Client: What is the target, and where does the binder sit?

Consultant: It is a plasmid stabilization protein from the Parcubacteria group, possibly just one domain. The binder, a nanobody, covers a strand near the target's N-terminus and the neighboring helices. All structures and binding changes here come from a model's assessment of each interface, not from measurement.

Client: Here is the target: MRRLLTTPRFDRRLETFLKRHPELTATVHRAMTVLTGERYPANFRTHKLGGILKGCLGASISFEYRIVFVLSPGTICFIDIGTHDEVYR

And the starting nanobody: EVQLQASGGGLVQAGGSLRLSCAASRSLSYSYIIGWYRQAPGKQRELVASINGPFLTTYPDSVKGRFAISRDNAENTVYLQMNSLKPEDTAVYYCNTENSVGEGFWGQGTQVTVSS

Here is the predicted structure of the unmutated complex.
């Protein structure tokens, strides 16, 4: 299991996201838990990002929503959460 | 830097429940690991629950299924819900936090006594 880290921006975006979408709390919990592990489900469609997000990975937490993170040895740092357009801009 | 205040201890009958609170002096990033530890007389301090980020929890087998840790960043507070309490759960309970660079901070303890 990787150490879970976040940025201050992610903390605020997560809190706002869960207030707007309380029904997705368990979905986000499962996604963040699985992403700290070694094996990623195919339906997350985890992939490298480019452009201003070079060095980051993106994963689908549902049809509409994405989570952005950075992997390092022993750590995962969550960067952003939101719609595809909000996080991949 | 971070000051922690544990509270909510007391005397409870076996099989009962108790909820401990740990109030932080300031807002804690989800990068902080927050834990509850306990120490009975003559024993080493042991972890009973930890939370990393908003949801990632860990419990030793001795309390798994009976204890639940949670955090409320809006209130700067972490909770330990203790159910199905046993006399062997009697101890001083401490909360601890570890920041993203590994620096640890301890609160004062709160006594939990479980009578048979």
């Amino acid at each position: 299991m990787r150490r879970l880290l976040t940025t201050p921006r992610f903390d605020r975006r997560l809190e706002t996201f869960l207030k707007r979408h309380p029904e997705l709390t368990a979905t986000v919990h499962r996604a963040m838990t699985v992403l700290t592990g070694e094996r990623y489900p195919a339906n997350f469609r985890t992939h490298k990002l480019g452009g201003i997000l070079k060095g980051c990975l993106g994963a689908s937490i549902s049809f509409e929503y994405r989570i952005v993170f950075v992997l390092s040895p022993g750590t995962i740092c969550f960067i952003d959460i939101g719609t595809h357009d909000e996080v991949y801009r | 830097e971070v000051q922690l205040q544990a509270s909510g201890g007391g005397l409870v009958q076996a099989g009962g429940s108790l909820r401990l609170s740990c109030a932080a002096s300031r807002s804690l990033s989800y990068s902080y690991i927050i834990g509850w530890y306990r120490q009975a007389p003559g024993k080493q301090r042991e972890l009973v629950a930890s939370i990393n980020g908003p949801f990632l929890t860990t419990y030793p087998d001795s309390v798994k299924g009976r204890f639940a840790i949670s955090r409320d960043n809006a209130e700067n507070t972490v909770y330990l819900q203790m159910n199905s309490l046993k006399p062997e759960d009697t101890a001083v309970y401490y909360c601890n936090t570890e920041n993203s660079v590994g620096e640890g901070f301890w609160g004062q303890g709160t006594q939990v006594t479980v009578s048979s």

What holds them together?

Consultant: Numbering sequentially along each chain, the binder's CDR1 loop sets Tyr30 against target Thr6, Asp11 and Glu15, while Ser31 and Ile33 line the strand. In CDR2, Asn52 hydrogen-bonds to that strand, and Pro54 and Phe55 lie on the helices. Asn99 in CDR3 bonds through its backbone to target Arg3. Each mutant is compared with the parent, the best design so far.

Client: What happens with Phe55→Leu and Val101→Arg in the binder?

Consultant: Predicted binding is sharply reduced. Phe55 rests on target Thr25 and His29, whereas Val101 in CDR3 has no lasting contact. The mutant cannot be placed reliably, so neither a smaller hydrophobic group nor the added charge can be singled out.

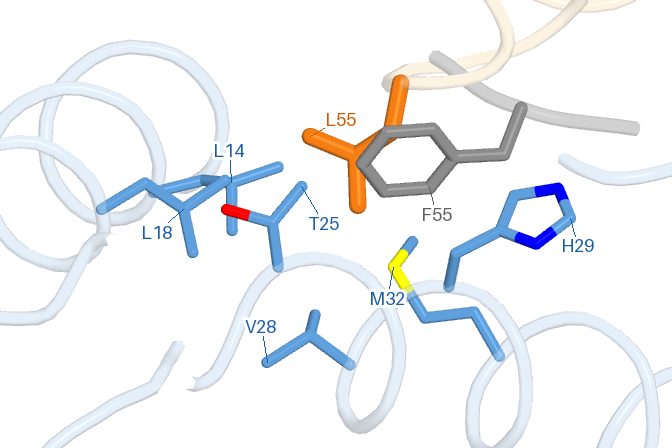
Phe55→Leu near target Thr25 and His29, with the old side chain gray, the new one orange and target residues blue. In every panel, a dashed line is a polar contact in that particular model; a bond that most other predictions lack is treated as absent in the text.

Client: And Tyr30→Arg with Ser31→Met?

Consultant: Computed binding goes down steeply. Tyr30 packs against target Thr6 and Asp11 and hydrogen-bonds to Asp11 and Glu15; Ser31 bonds to Arg3 and the Thr6 backbone. Arginine might suit those acids, but losing both the ring and serine's small hydroxyl group may outweigh that. The new contacts are uncertain.

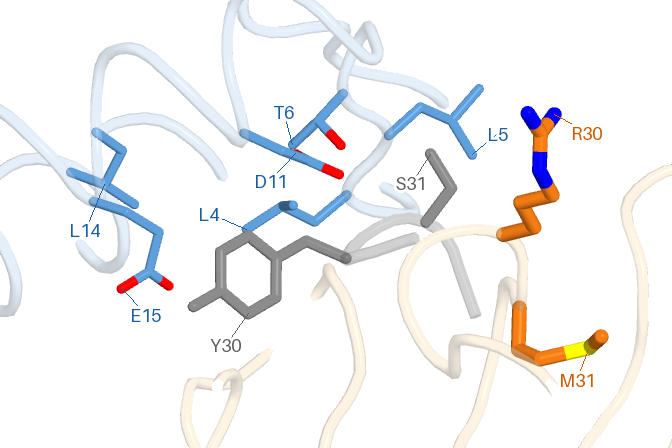
Tyr30→Arg and Ser31→Met overlaid on the parent's pose, near target Thr6, Asp11 and Glu15.

Client: What about Ser29→Tyr and Ile33→Leu?

Consultant: The pair is predicted to weaken binding. In CDR1, Ser29 grazes target Thr6 and Asp11, and Ile33 leans on Arg3. Tyrosine may be too bulky, or leucine's different branching may fit Arg3 less well; no dependable structure settles it.

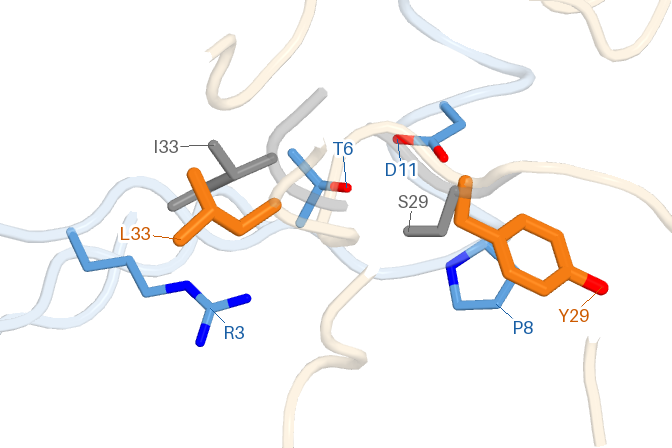
Ser29→Tyr and Ile33→Leu beside target Arg3, Thr6 and Asp11.

Client: How do Ser31→Ile and Leu56→Val fare?

Consultant: Predicted binding is reduced. Ser31 fits against target Leu5, while Leu56 in CDR2 only brushes Thr33 and Thr36. The mutant's position is unclear, but isoleucine has no hydroxyl to offer the Thr6 backbone and could crowd the strand.

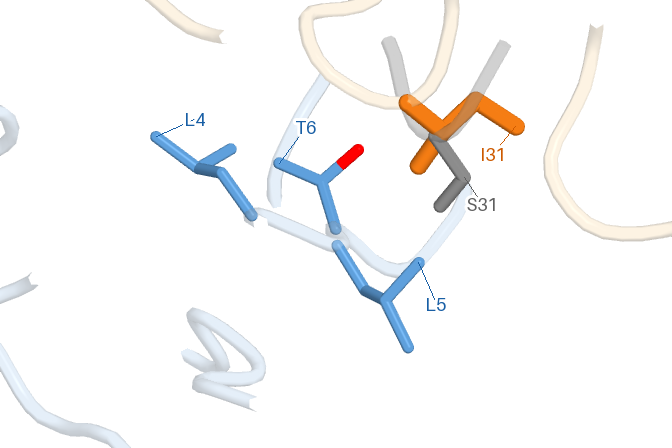
Ser31→Ile next to target Leu4, Leu5 and Thr6.

Client: Suppose the changes are Asn52→Ser and Ser100→Arg?

Consultant: Computed binding goes down, with no trustworthy arrangement to inspect. Asn52 hydrogen-bonds to the target's Leu4 backbone, which serine may be too short to reach. Ser100 in CDR3 skims Arg3 and Leu5, so arginine there could also meet a like charge.

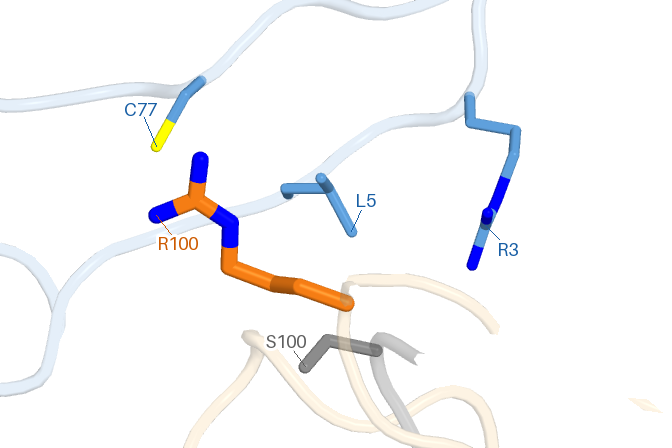
Ser100→Arg near target Arg3, Leu5 and Cys77.

Client: What do Tyr30→Pro and Ser31→Gly do?

Consultant: They are predicted to weaken binding greatly. The ring against target Thr6 and Asp11 disappears, along with serine's hydroxyl. Rigid proline beside flexible glycine could also reshape CDR1, though the resulting complex is unresolved.

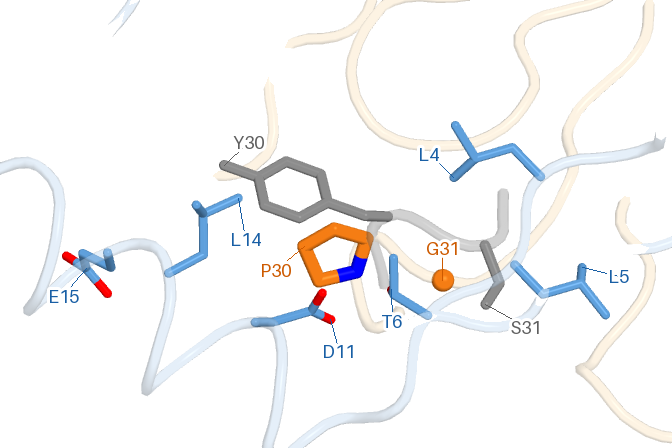
Tyr30→Pro and Ser31→Gly facing target Leu5, Thr6, Asp11 and Glu15.

Client: And Leu56→His with Glu98→Ile?

Consultant: Predicted binding is reduced. Both residues are peripheral, Leu56 by target Thr33 and Thr36, and Glu98 in CDR3 by Arg3. Removing an acid near that arginine might matter, but these faint contacts explain little, and the mutant has no clear placement.

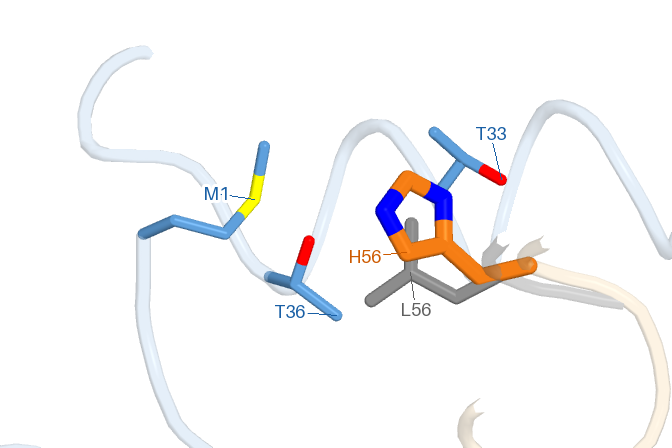
Leu56→His near target Met1, Thr33 and Thr36.

Client: How about Tyr30→Phe, Ser31→Glu and Phe55→Ser together?

Consultant: Computed binding goes far down. Phenylalanine lacks the hydroxyl that probably bonds to target Glu15, glutamate puts length and charge against the strand, and serine gives up the ring on Thr25 and His29. With the geometry in doubt, any could contribute.

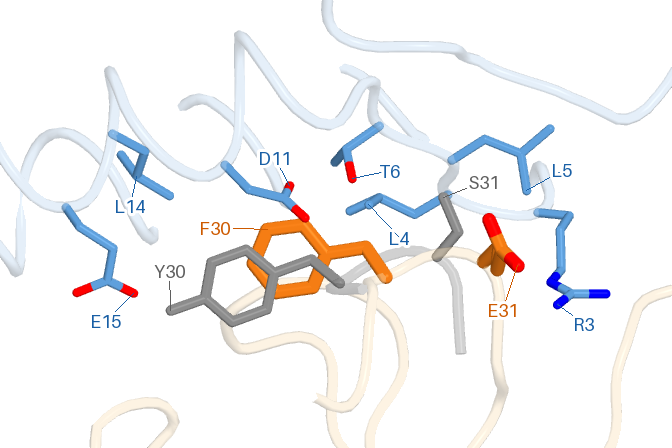
Tyr30→Phe and Ser31→Glu superimposed on the parent's pose, by target Arg3, Thr6, Asp11 and Glu15.

Client: What of Tyr30→Trp, Ser31→Thr and Ile33→Leu?

Consultant: Predicted binding is heavily reduced, and no convincing complex emerges. Each change keeps its chemical class but alters shape: a larger ring by target Asp11, an extra methyl by Leu5, different branching by Arg3. That suggests CDR1 needs a close fit.

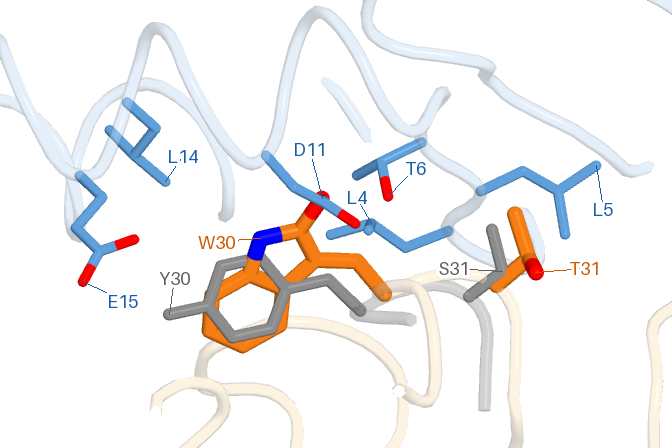
Tyr30→Trp and Ser31→Thr alongside target Leu5, Thr6 and Asp11.

Client: What comes of Tyr32→Asn with Phe55→Leu?

Consultant: This is predicted to strengthen binding, and the mutant becomes the parent. Leu55 lies against target His29 and Thr33, where phenylalanine met Thr25 and His29. Binder Tyr30 gives up its packing on Thr6 and Asp11 and its bond to Asp11, instead stacking against and hydrogen-bonding to His29. Ser31 gains a bond to Thr6.

Client: Is leucine responsible, then?

Consultant: That isn't isolated, and the same change fared badly alongside Val101→Arg. Position 32 makes no sustained contact before or after, but asparagine there may let CDR1 settle differently.

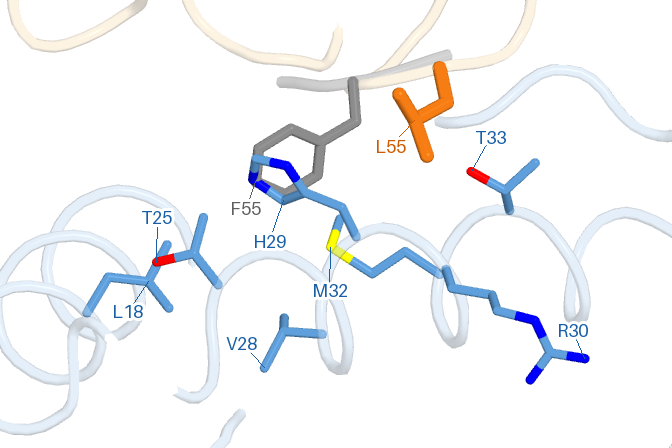
Phe55→Leu against target Thr25, His29 and Thr33.

Client: What about Ile34→Met and Leu56→Ser?

Consultant: Computed binding goes up, so both are carried forward. Position 34 in CDR1 has no consistent contact either way. Leu56, by now resting on target Met1, becomes a serine that just grazes Met1 and Thr33. Binder Ser31 loses its bonds to Thr6, and Asn52 its bond to the Leu4 backbone. These losses don't explain the gain; the loops may simply sit more comfortably.

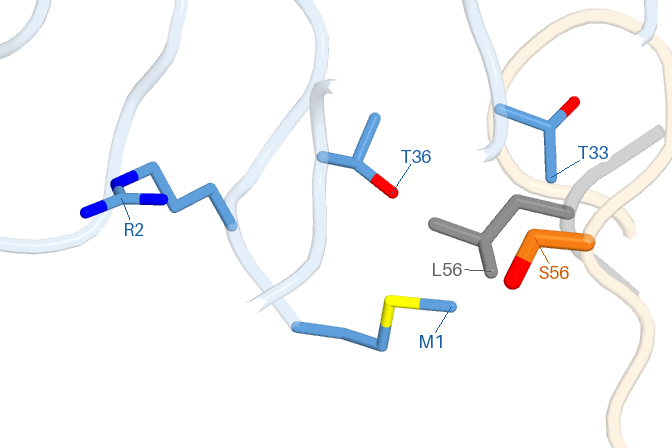
Leu56→Ser near target Met1, Arg2, Thr33 and Thr36.

Client: And Asn52→Gln, Glu98→Arg and Val101→Arg?

Consultant: Predicted binding is improved, making this the parent. Asn52 bonds to the target's Arg2 backbone; glutamine, one carbon longer, reaches the backbones of both Arg2 and Leu4 and lies along Arg3 and Leu4. In CDR3, position 98 still only brushes Arg3, and 101 remains without a stable partner. Glutamine's reach is the likeliest explanation, though the arginines may contribute.

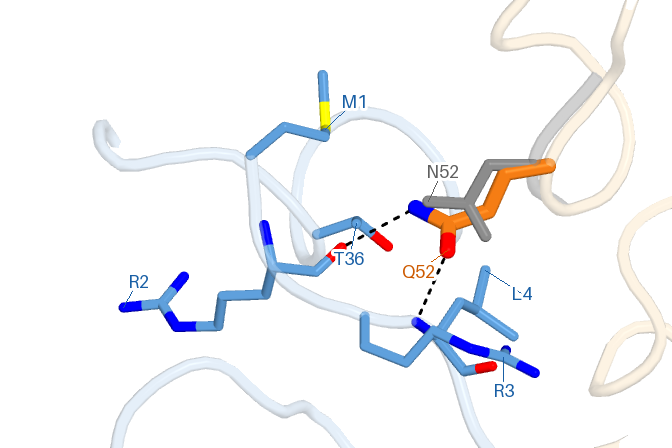
Asn52→Gln along target Arg2, Arg3 and Leu4.

Client: What follows from Ser31→Thr, Gln52→Leu and Pro54→Glu?

Consultant: Together they are predicted to weaken binding severely, leaving the placement uncertain. Leucine cannot reproduce glutamine's hydrogen bonds to the strand. Threonine adds bulk by target Leu5, and glutamate replaces the rigid proline resting on His29.

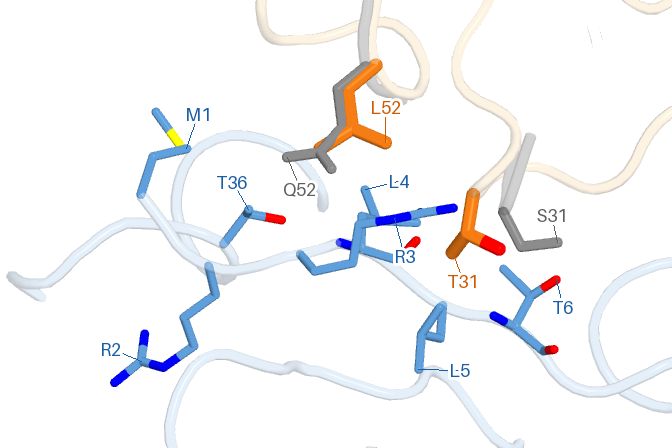
Ser31→Thr and Gln52→Leu laid over the parent's pose, by target Arg2, Arg3, Leu4 and Leu5.

Client: How does Tyr30→Arg do with Gly53→Asn?

Consultant: Computed binding goes down a long way. Tyr30 now nestles among target Leu14, His29 and Met32, a largely hydrophobic patch that probably suits a charge poorly. Gly53 in CDR2 lightly touches Leu4 and may lack room for a side chain. The mutant's own contacts are unknown.

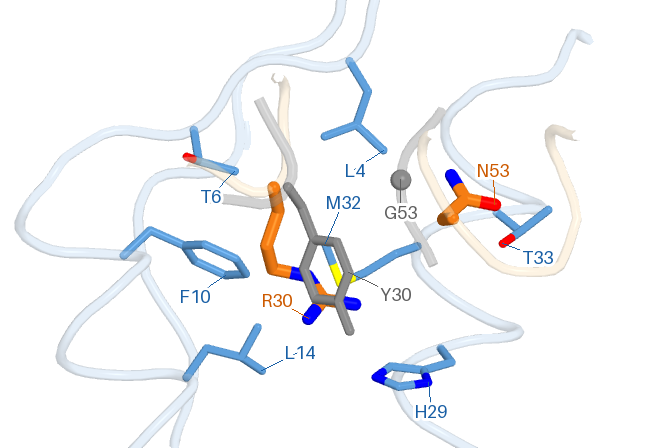
Tyr30→Arg and Gly53→Asn on the parent's pose, near target Leu4, Leu14, His29 and Met32.

Client: And Tyr30→Gln, Leu55→Gln and Arg98→Gln?

Consultant: Predicted binding is greatly reduced, without a credible pose. Glutamine can hydrogen-bond, but it is probably a poor substitute for the ring against target Leu14 and Met32, or for leucine on His29 and Thr33. Arg98 has only its marginal Arg3 contact to lose.

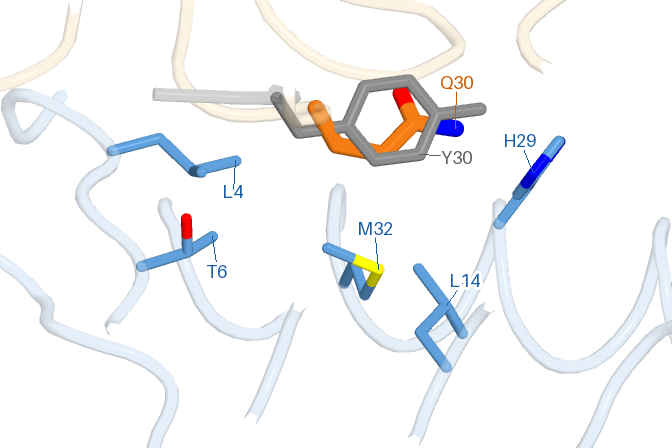
Tyr30→Gln mapped onto the parent's pose, among target Leu14, His29 and Met32.

Client: What about Ser29→Thr with Tyr30→Asp?

Consultant: These are predicted to weaken binding markedly. In the parent, Ser29 hydrogen-bonds to target Thr6 and Asp11, and threonine keeps a hydroxyl but adds a methyl. Aspartate would put a short, charged group in the ring's place by Leu14 and Met32. That seems the larger disturbance, though no reliable structure confirms it.

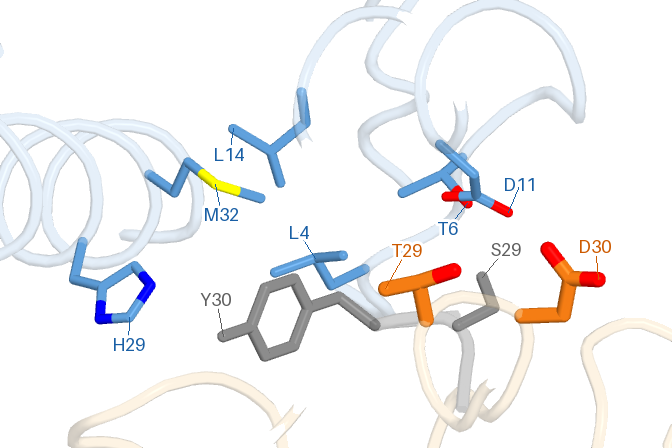
Ser29→Thr and Tyr30→Asp placed on the parent's pose, near target Thr6, Asp11, Leu14 and Met32.

Client: Which design is best overall?

Consultant: The one carrying Tyr32→Asn, Ile34→Met, Asn52→Gln, Phe55→Leu, Leu56→Ser, Glu98→Arg and Val101→Arg. Its predicted binding is greatly improved over the start, and its interface is modelled with confidence.

Its sequence is: EVQLQASGGGLVQAGGSLRLSCAASRSLSYSNIMGWYRQAPGKQRELVASIQGPLSTTYPDSVKGRFAISRDNAENTVYLQMNSLKPEDTAVYYCNTRNSRGEGFWGQGTQVTVSS

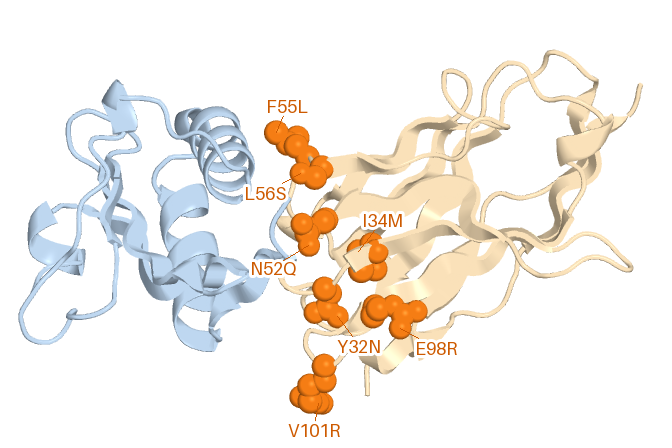
The whole final complex, with the target pale blue, the binder pale orange and side chains that differ from the start as orange spheres.

Client: So what does this target want from a binder?

Consultant: The predictions favor hydrogen bonds along its strand and snug packing on its helices. For the strand, that means a long amide, binder Gln52, reaching the Arg2 and Leu4 backbones, and small hydroxyl residues: Ser29 by Thr6 and Asp11, and Ser31 by Leu5. The backbones of binder Ser31 and Asn99 bond to Arg3, with hydrophobic Ile33 against it. For the helices, they favor the ring and hydroxyl of binder Tyr30 among Leu14, His29 and Met32, with compact nonpolar Pro54 and Leu55 around His29.

Client: And what should I avoid?

Consultant: The predictions disfavor replacing Tyr30 or Ser31, since every mutant doing so falls back. They also argue against a short or nonpolar residue at 52, and polar ones at 54 or 55. Every change comes paired with others, however, so these are inferences, and a change's value can depend on its company.